# Substitutions in a minibinder against an NTF2 fold immunity protein

The starting design is a 73-residue minibinder that rests its second and third helices, and the loop between them, against an NTF2 fold immunity protein domain-containing protein from Pseudomonadota. None of the binders described here has been made or assayed, and all structures and outcomes are computed.

Target sequence: MESVERLRCFIEDMLEWETSFGSKRRAHQREMPDDQEGRLCLVQDNREKLLGIFEKHLSSSALATTAQARLSTMGTARPPEYAQLIVEGTEAQVGKKVYIETYNEKSIVSRRRYSMVFDGEDSRVDAIYAWRESSDKWEKMRAI

Starting design: GLEARIEAMSLAELRAFLARLEDHLQNDEPINWEEIGLPPGDDSNDDQYDRARERLTEVLFQVIRRLREVKAQ

Co-folded model of the target and the binder:
Amino acid sequence: MESVERLRCFIEDMLEWETSFGSKRRAHQREMPDDQEGRLCLVQDNREKLLGIFEKHLSSSALATTAQARLSTMGTARPPEYAQLIVEGTEAQVGKKVYIETYNEKSIVSRRRYSMVFDGEDSRVDAIYAWRESSDKWEKMRAI
Amino acid sequence: GLEARIEAMSLAELRAFLARLEDHLQNDEPINWEEIGLPPGDDSNDDQYDRARERLTEVLFQVIRRLREVKAQ
Repeated sequence: MESVERLRCFIEDMLEWETSFGSKRRAHQREMPDDQEGRLCLVQDNREKLLGIFEKHLSSSALATTAQARLSTMGTARPPEYAQLIVEGTEAQVGKKVYIETYNEKSIVSRRRYSMVFDGEDSRVDAIYAWRESSDKWEKMRAI
Repeated sequence: GLEARIEAMSLAELRAFLARLEDHLQNDEPINWEEIGLPPGDDSNDDQYDRARERLTEVLFQVIRRLREVKAQ
């Protein structure tokens, strides 16, 4: 799969997951605030879905590191973090990696750069970098 | 309050404060109010957590704006 198509599919899957889980978690907390077992089941079900998305799209390196951080916290944002738009014309090969920029109109961390690596002919999401206003640099995100 | 505090910060203080805000907003982790240097907000449930992050985003914009003003002087 080509890098831009891989990234588009990953972002779409993550946005759907984030929006669906976030909405259900909020509704459960509002409607059944004392149902600890139901909340645990909801989180566990959506952790399995998130792991499925990661296995489908991520490099083995990302799966072993930044993906584990996200699976531990299971955080979602409102507005969604993964409401990302690929910036056309930003795909660039640097060495053996391909970098693609995105932006999020609704997040302060509005500028991202995704690095893609190849497993044979199959491009995989390897890391996310966020633009840091404090240092005027791209920095690798600890959790995907 | 916080606006006056931001107005009084040096360039180095603004950069350090901005970095702490960026760290918390870029990572999907529980908010460590003491580490970022703000009075504790209500983050006791998912809705309050979301609102707390929105408020931190507004603070981050204020800090960025002030940082750019100081750099232009």

On binder helix 2, L18, A19, E22 and D23 gather around target R132, E133 and S134, where a strand runs into a loop, and binder Q26 lies against target V109 and A130. Binder L25, L60, F61 and I64 surround I108 on another target loop. At the start of helix 3, binder D46 and D47 meet the target helix bearing R25 and R26. At its far end, binder R68 and K71 pair with target E133 and D136.

Each round modifies the best design so far, called the reference, and is compared with it.

## Round 1: D46->Y

With D46->Y in place, the target is predicted to be engaged far better than by the starting design. The aspartate forms a salt bridge with target R25. Tyrosine gives that up but lies against both R25 and Q29, which suggests that covering this helix is worth more than pairing with its charge. Elsewhere, binder Q26 gains a hydrogen bond to target R132, binder D28 loses its polar links to target R70 and G75, and binder R51 no longer sits near the like charge of target R78. The variant becomes the reference.

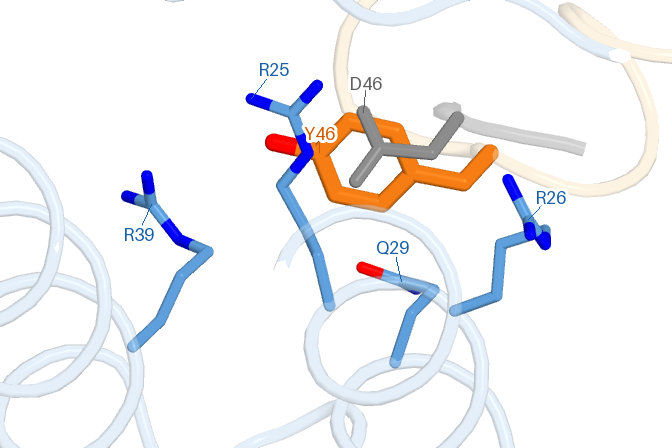
Binder D46->Y beside target R25, R26 and Q29, with the old side chain in gray, the new one in orange and target residues in blue. The close-ups each come from a single predicted structure, whose polar contacts are dashed; the description keeps to bonds found in a majority of the models.

## Round 2: N27->E and D28->G

For N27->E together with D28->G, predicted binding gets worse. At the end of helix 2, binder N27 rests on target R142 and hydrogen bonds to its backbone, whereas glutamate only grazes it. Glycine drops the faint contact of D28 with target T73 and may loosen the loop. Either substitution could be responsible, and neither is kept.

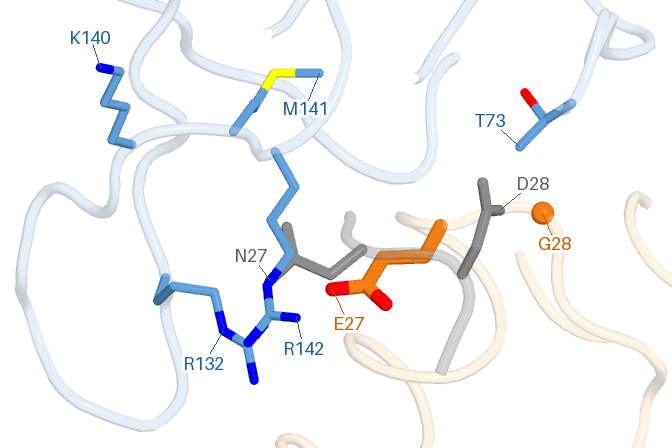
Binder N27->E and D28->G with target T73, R132 and R142.

## Round 3: R68->V

The computed binding outcome for R68->V, relative to the reference, is a loss. Binder R68, late in helix 3, forms a salt bridge with target E133, while the short, uncharged valine makes no lasting contact. The missing charge pair is the likely cause, and R68 stays.

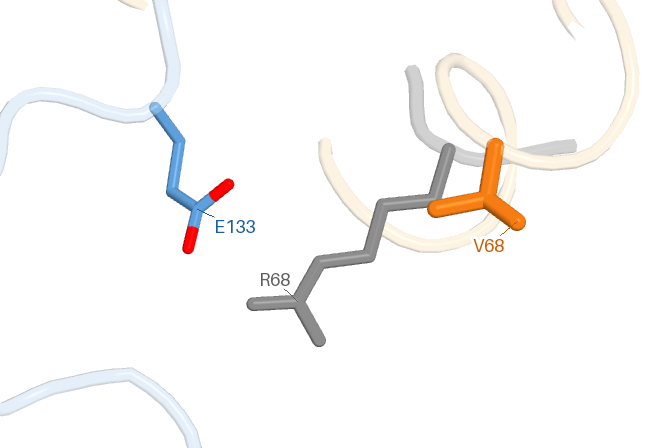
Binder R68->V with target E133.

## Round 4: A19->S

The substitution A19->S leaves predicted binding about the same. Serine preserves the hydrogen bond from the helix 2 backbone to target R132 and adds another through its hydroxyl. The cost of taking that hydroxyl out of water may offset the benefit, as may the new proximity of binder D23 to the like charge of target E139. The reference retains alanine.

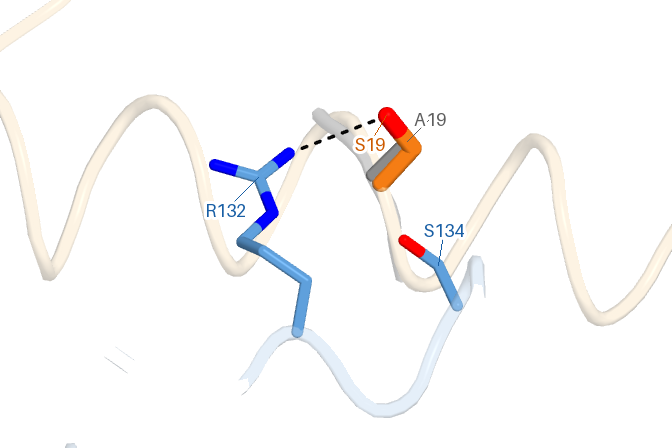
Binder A19->S with target R132 and S134.

## Round 5: I64->L

The modelled effect of I64->L is reduced engagement of the target. In the reference, this helix 3 isoleucine lies against target E133. Leucine touches target I108 as well, but binder Q26 loses its hydrogen bond to target R132. The local contacts do not explain the decline, although the more distant loss may contribute. I64 is retained.

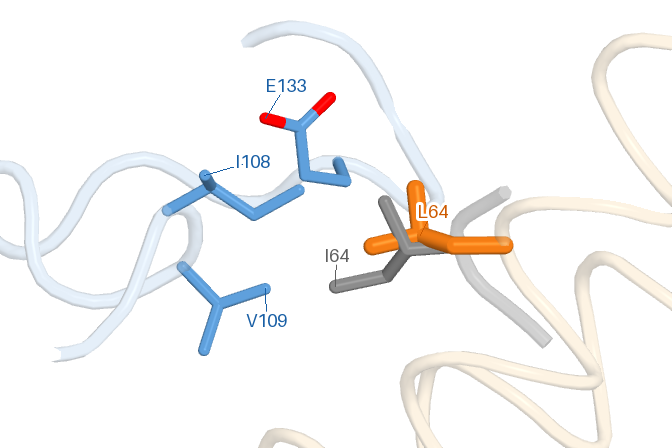
Binder I64->L with target I108, V109 and E133.

## Round 6: E22->H

If E22->H is applied, binding is expected to fall sharply. From helix 2, binder E22 forms a salt bridge with target R132 and hydrogen bonds to the backbone of E133 and S134 and to the S134 side chain. Histidine still leans on R132 but exchanges this network for a hydrogen bond to the backbone of target I108, and the binder shifts position. A carboxylate appears well suited here because it can pair with a positive charge while accepting hydrogen bonds from the loop. E22 stays.

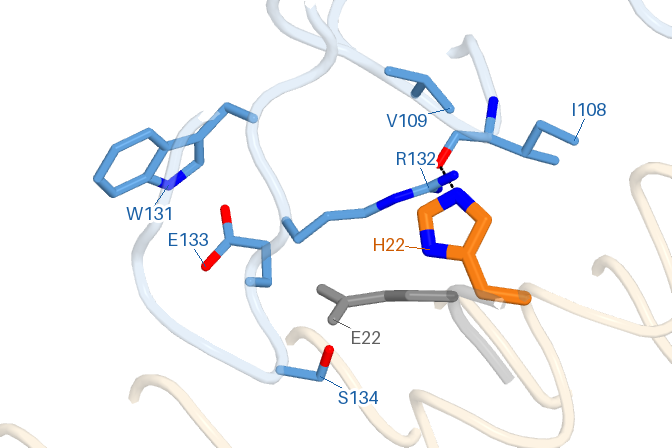
Binder E22->H with target I108, R132, E133 and S134.

## Round 7: Q26->I and Y46->P

With Q26->I and Y46->P in place, predicted engagement is far better than for the reference. Binder Q26 touches target A130 and hydrogen bonds to R132. Isoleucine instead nestles among target V109, A130, R132 and E139, and its backbone hydrogen bonds to that of R142. Its binder neighbour L25 gains contact with target E81, V109 and M141.

Proline at 46 keeps the tyrosine's contacts with target R25 and Q29 and adds R26, and its ring is generally well tolerated at the start of a helix. Closer nonpolar packing plausibly helps at both sites, but their contributions cannot be separated. Both substitutions are carried forward.

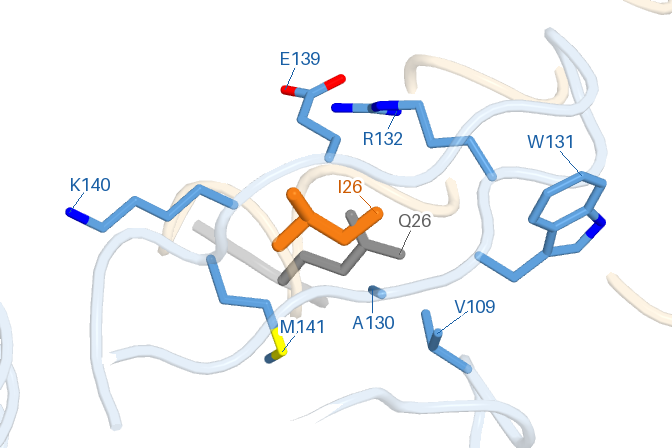
Binder Q26->I with target V109, A130, R132, E139 and M141.

## Round 8: I26->E and D28->M

In the case of I26->E with D28->M, modelled binding gets much worse. Glutamate forms a salt bridge with target R112, but of the isoleucine's partners it retains only A130. Methionine gives up the salt bridge from binder D28 to target R142 and settles against target G75. Placing a charge in a partly nonpolar patch is probably costly, though the loop substitution may share the blame. The reference is unchanged.

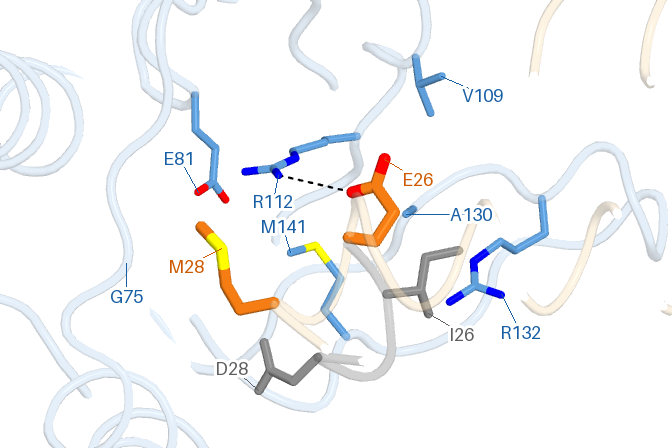
Binder I26->E and D28->M with target G75, V109, R112 and A130.

## Round 9: R15->K and K71->V

The predicted outcome for R15->K with K71->V is neither a gain nor a loss. Binder R15 and K71 each form a salt bridge with target D136, and R15 also hydrogen bonds to the backbone of target S134. Afterwards, K15 merely brushes S134 and V71 has no stable partner. Pairing with D136 therefore seems dispensable, perhaps because water competes for these charges. The substitutions are not adopted.

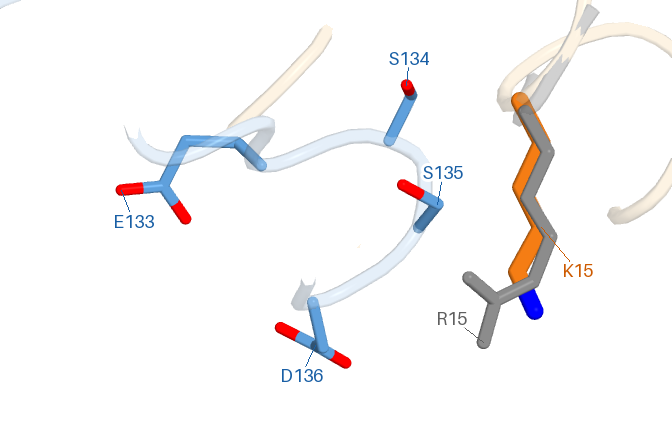
Binder R15->K with target S134 and D136.

## Round 10: N27->R

Introducing N27->R makes little difference to computed binding. In the current reference, binder N27 has only glancing contact with target R132, E139 and R142. Arginine forms a salt bridge with E139 but also approaches the positive R132, so attraction and repulsion may cancel. N27 remains.

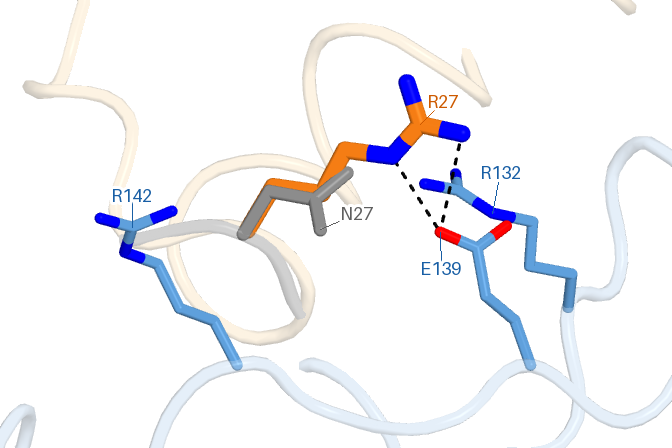
Binder N27->R with target R132, E139 and R142.

## Round 11: A19->G

Modelled engagement after A19->G is comparable to that of the reference. The hydrogen bond to target R132 comes from the binder backbone and survives removal of the methyl group. Together with the serine result, this suggests that the choice among small side chains matters little here. Alanine is kept.

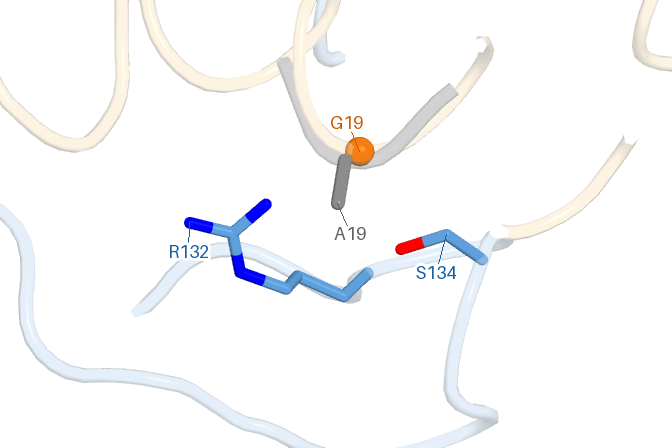
Binder A19->G with target R132 and S134.

## Round 12: P46->D and D47->E

If P46->D and D47->E are applied, binding is predicted to go down. Aspartate at 46 abandons the proline's packing against target R25, R26 and Q29 and takes over the salt bridge to target R30 from position 47, where glutamate finds no steady partner. The binder also shifts on the target. The result agrees with round 1 in favoring packing over charge at 46, although D47->E may contribute. Neither substitution is kept.

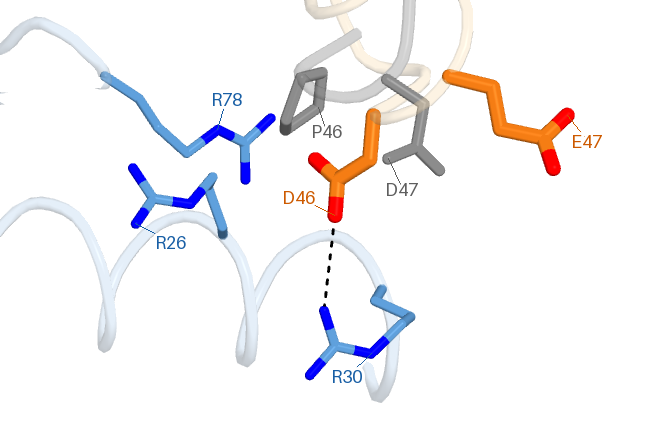
Binder P46->D and D47->E with target R26, R30 and R78, the old binder superimposed on the new pose.

## Round 13: L18->N and I26->Y

With L18->N and I26->Y in place, predicted engagement is far worse. In the reference, binder L18 rests on target E133 and S134, and binder I26 occupies the patch around target V109 and A130. The variant cannot be placed reliably on the target, so there are no new contacts to interpret. Asparagine may be too short and polar, or tyrosine too bulky. The reference stands.

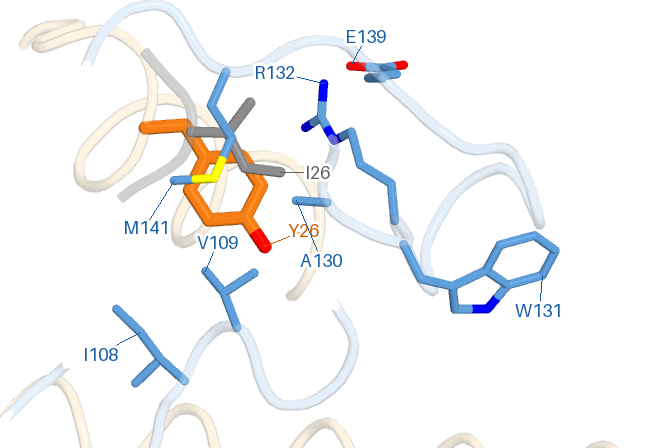
Binder I26->Y with target V109, A130, R132 and E139.

## Round 14: L60->G

For L60->G, predicted binding gets better. This helix 3 leucine packs against target I108, which glycine hardly reaches, so the local contact does not account for the gain. Elsewhere, binder E22 now touches target V109, binder I26 reaches target M141, and binder N27 hydrogen bonds to target E139, while binder L25 and R53 lose some packing. Removing bulk may let helix 2 settle more favorably. The variant becomes the reference.

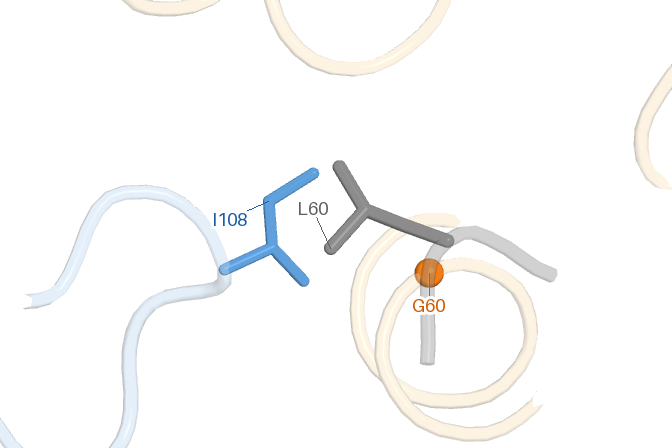
Binder L60->G with target I108.

## Round 15: F61->V

The computed binding outcome for F61->V is essentially a tie with the reference. The phenylalanine on helix 3 spreads across target K106, S107 and I108, whereas valine only skims I108. The ring's contact with this loop apparently adds little, for reasons the contacts do not reveal. F61 is retained.

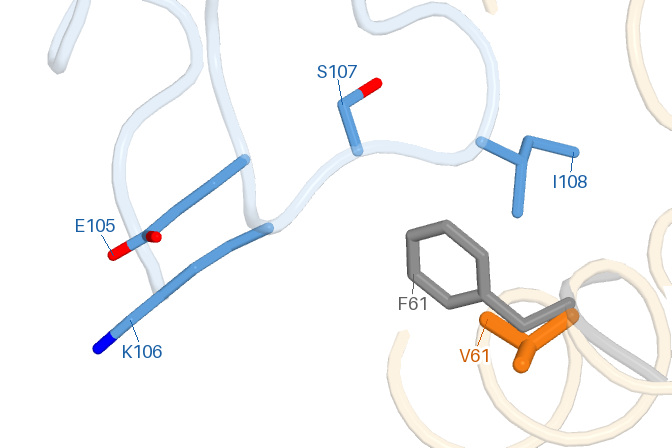
Binder F61->V with target K106, S107 and I108.

## Round 16: L18->R

The substitution L18->R severely weakens predicted binding. Leucine lies against target E133 and S134, while arginine touches only E133 and forms no salt bridge with it. Neighbouring binder A19 loses its backbone hydrogen bond to target R132, and a new salt bridge between binder E54 and target R78 does not compensate. A compact nonpolar side chain probably seats helix 2 better, which would also fit the asparagine variant in round 13. L18 stays.

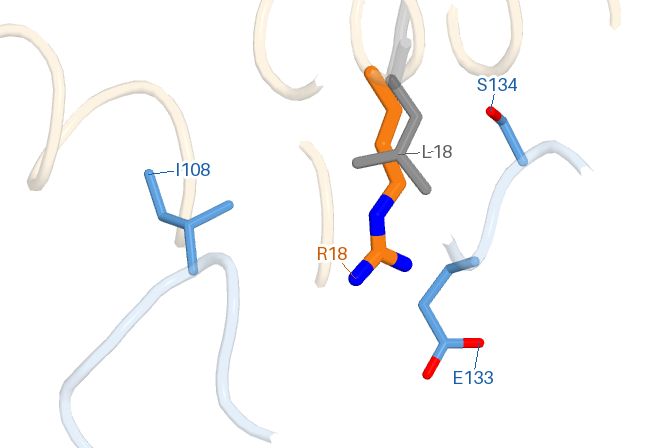
Binder L18->R with target I108, E133 and S134.

## The best design

The best design overall is the reference established in round 14. It differs from the start by Q26->I, D46->P and L60->G, has a confidently modelled interface, and is predicted to bind far better.

Final design: GLEARIEAMSLAELRAFLARLEDHLINDEPINWEEIGLPPGDDSNPDQYDRARERLTEVGFQVIRRLREVKAQ

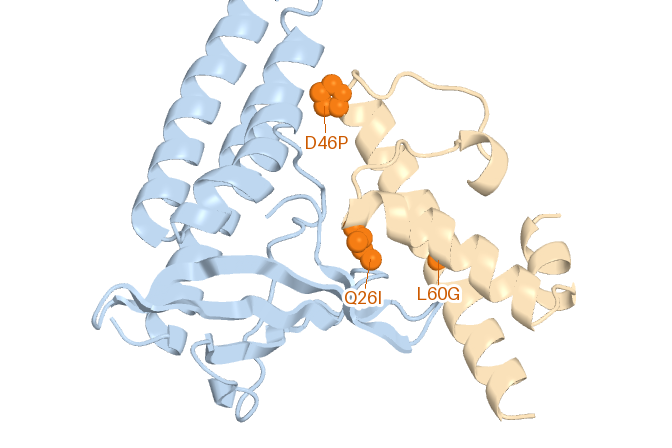
The final complex, with the target in pale blue, the binder in pale orange and the side chains that differ from the start as orange spheres.

## What the target wants from a binder

The predictions favor a binder anchored on target R132, E133 and S134, with a carboxylate at binder position 22, a nonpolar leucine at 18 and a long, positive side chain at 68. They also favor isoleucine at 26, against target V109 and A130, together with proline at 46, against the target helix around R25 and Q29. Near target I108, glycine is preferred to leucine at binder position 60, and isoleucine to leucine at 64. Binder positions 15, 19, 61 and 71 tolerate the substitutions tried, and 27 accepts arginine.

The predictions argue against histidine at 22, arginine at 18, valine at 68 and aspartate at 46. Glutamate or tyrosine at 26, asparagine at 18 and replacement of D28 also look unfavorable, although each appears only alongside another substitution. In general, they disfavor giving up close packing at 26 or 46 for a salt bridge.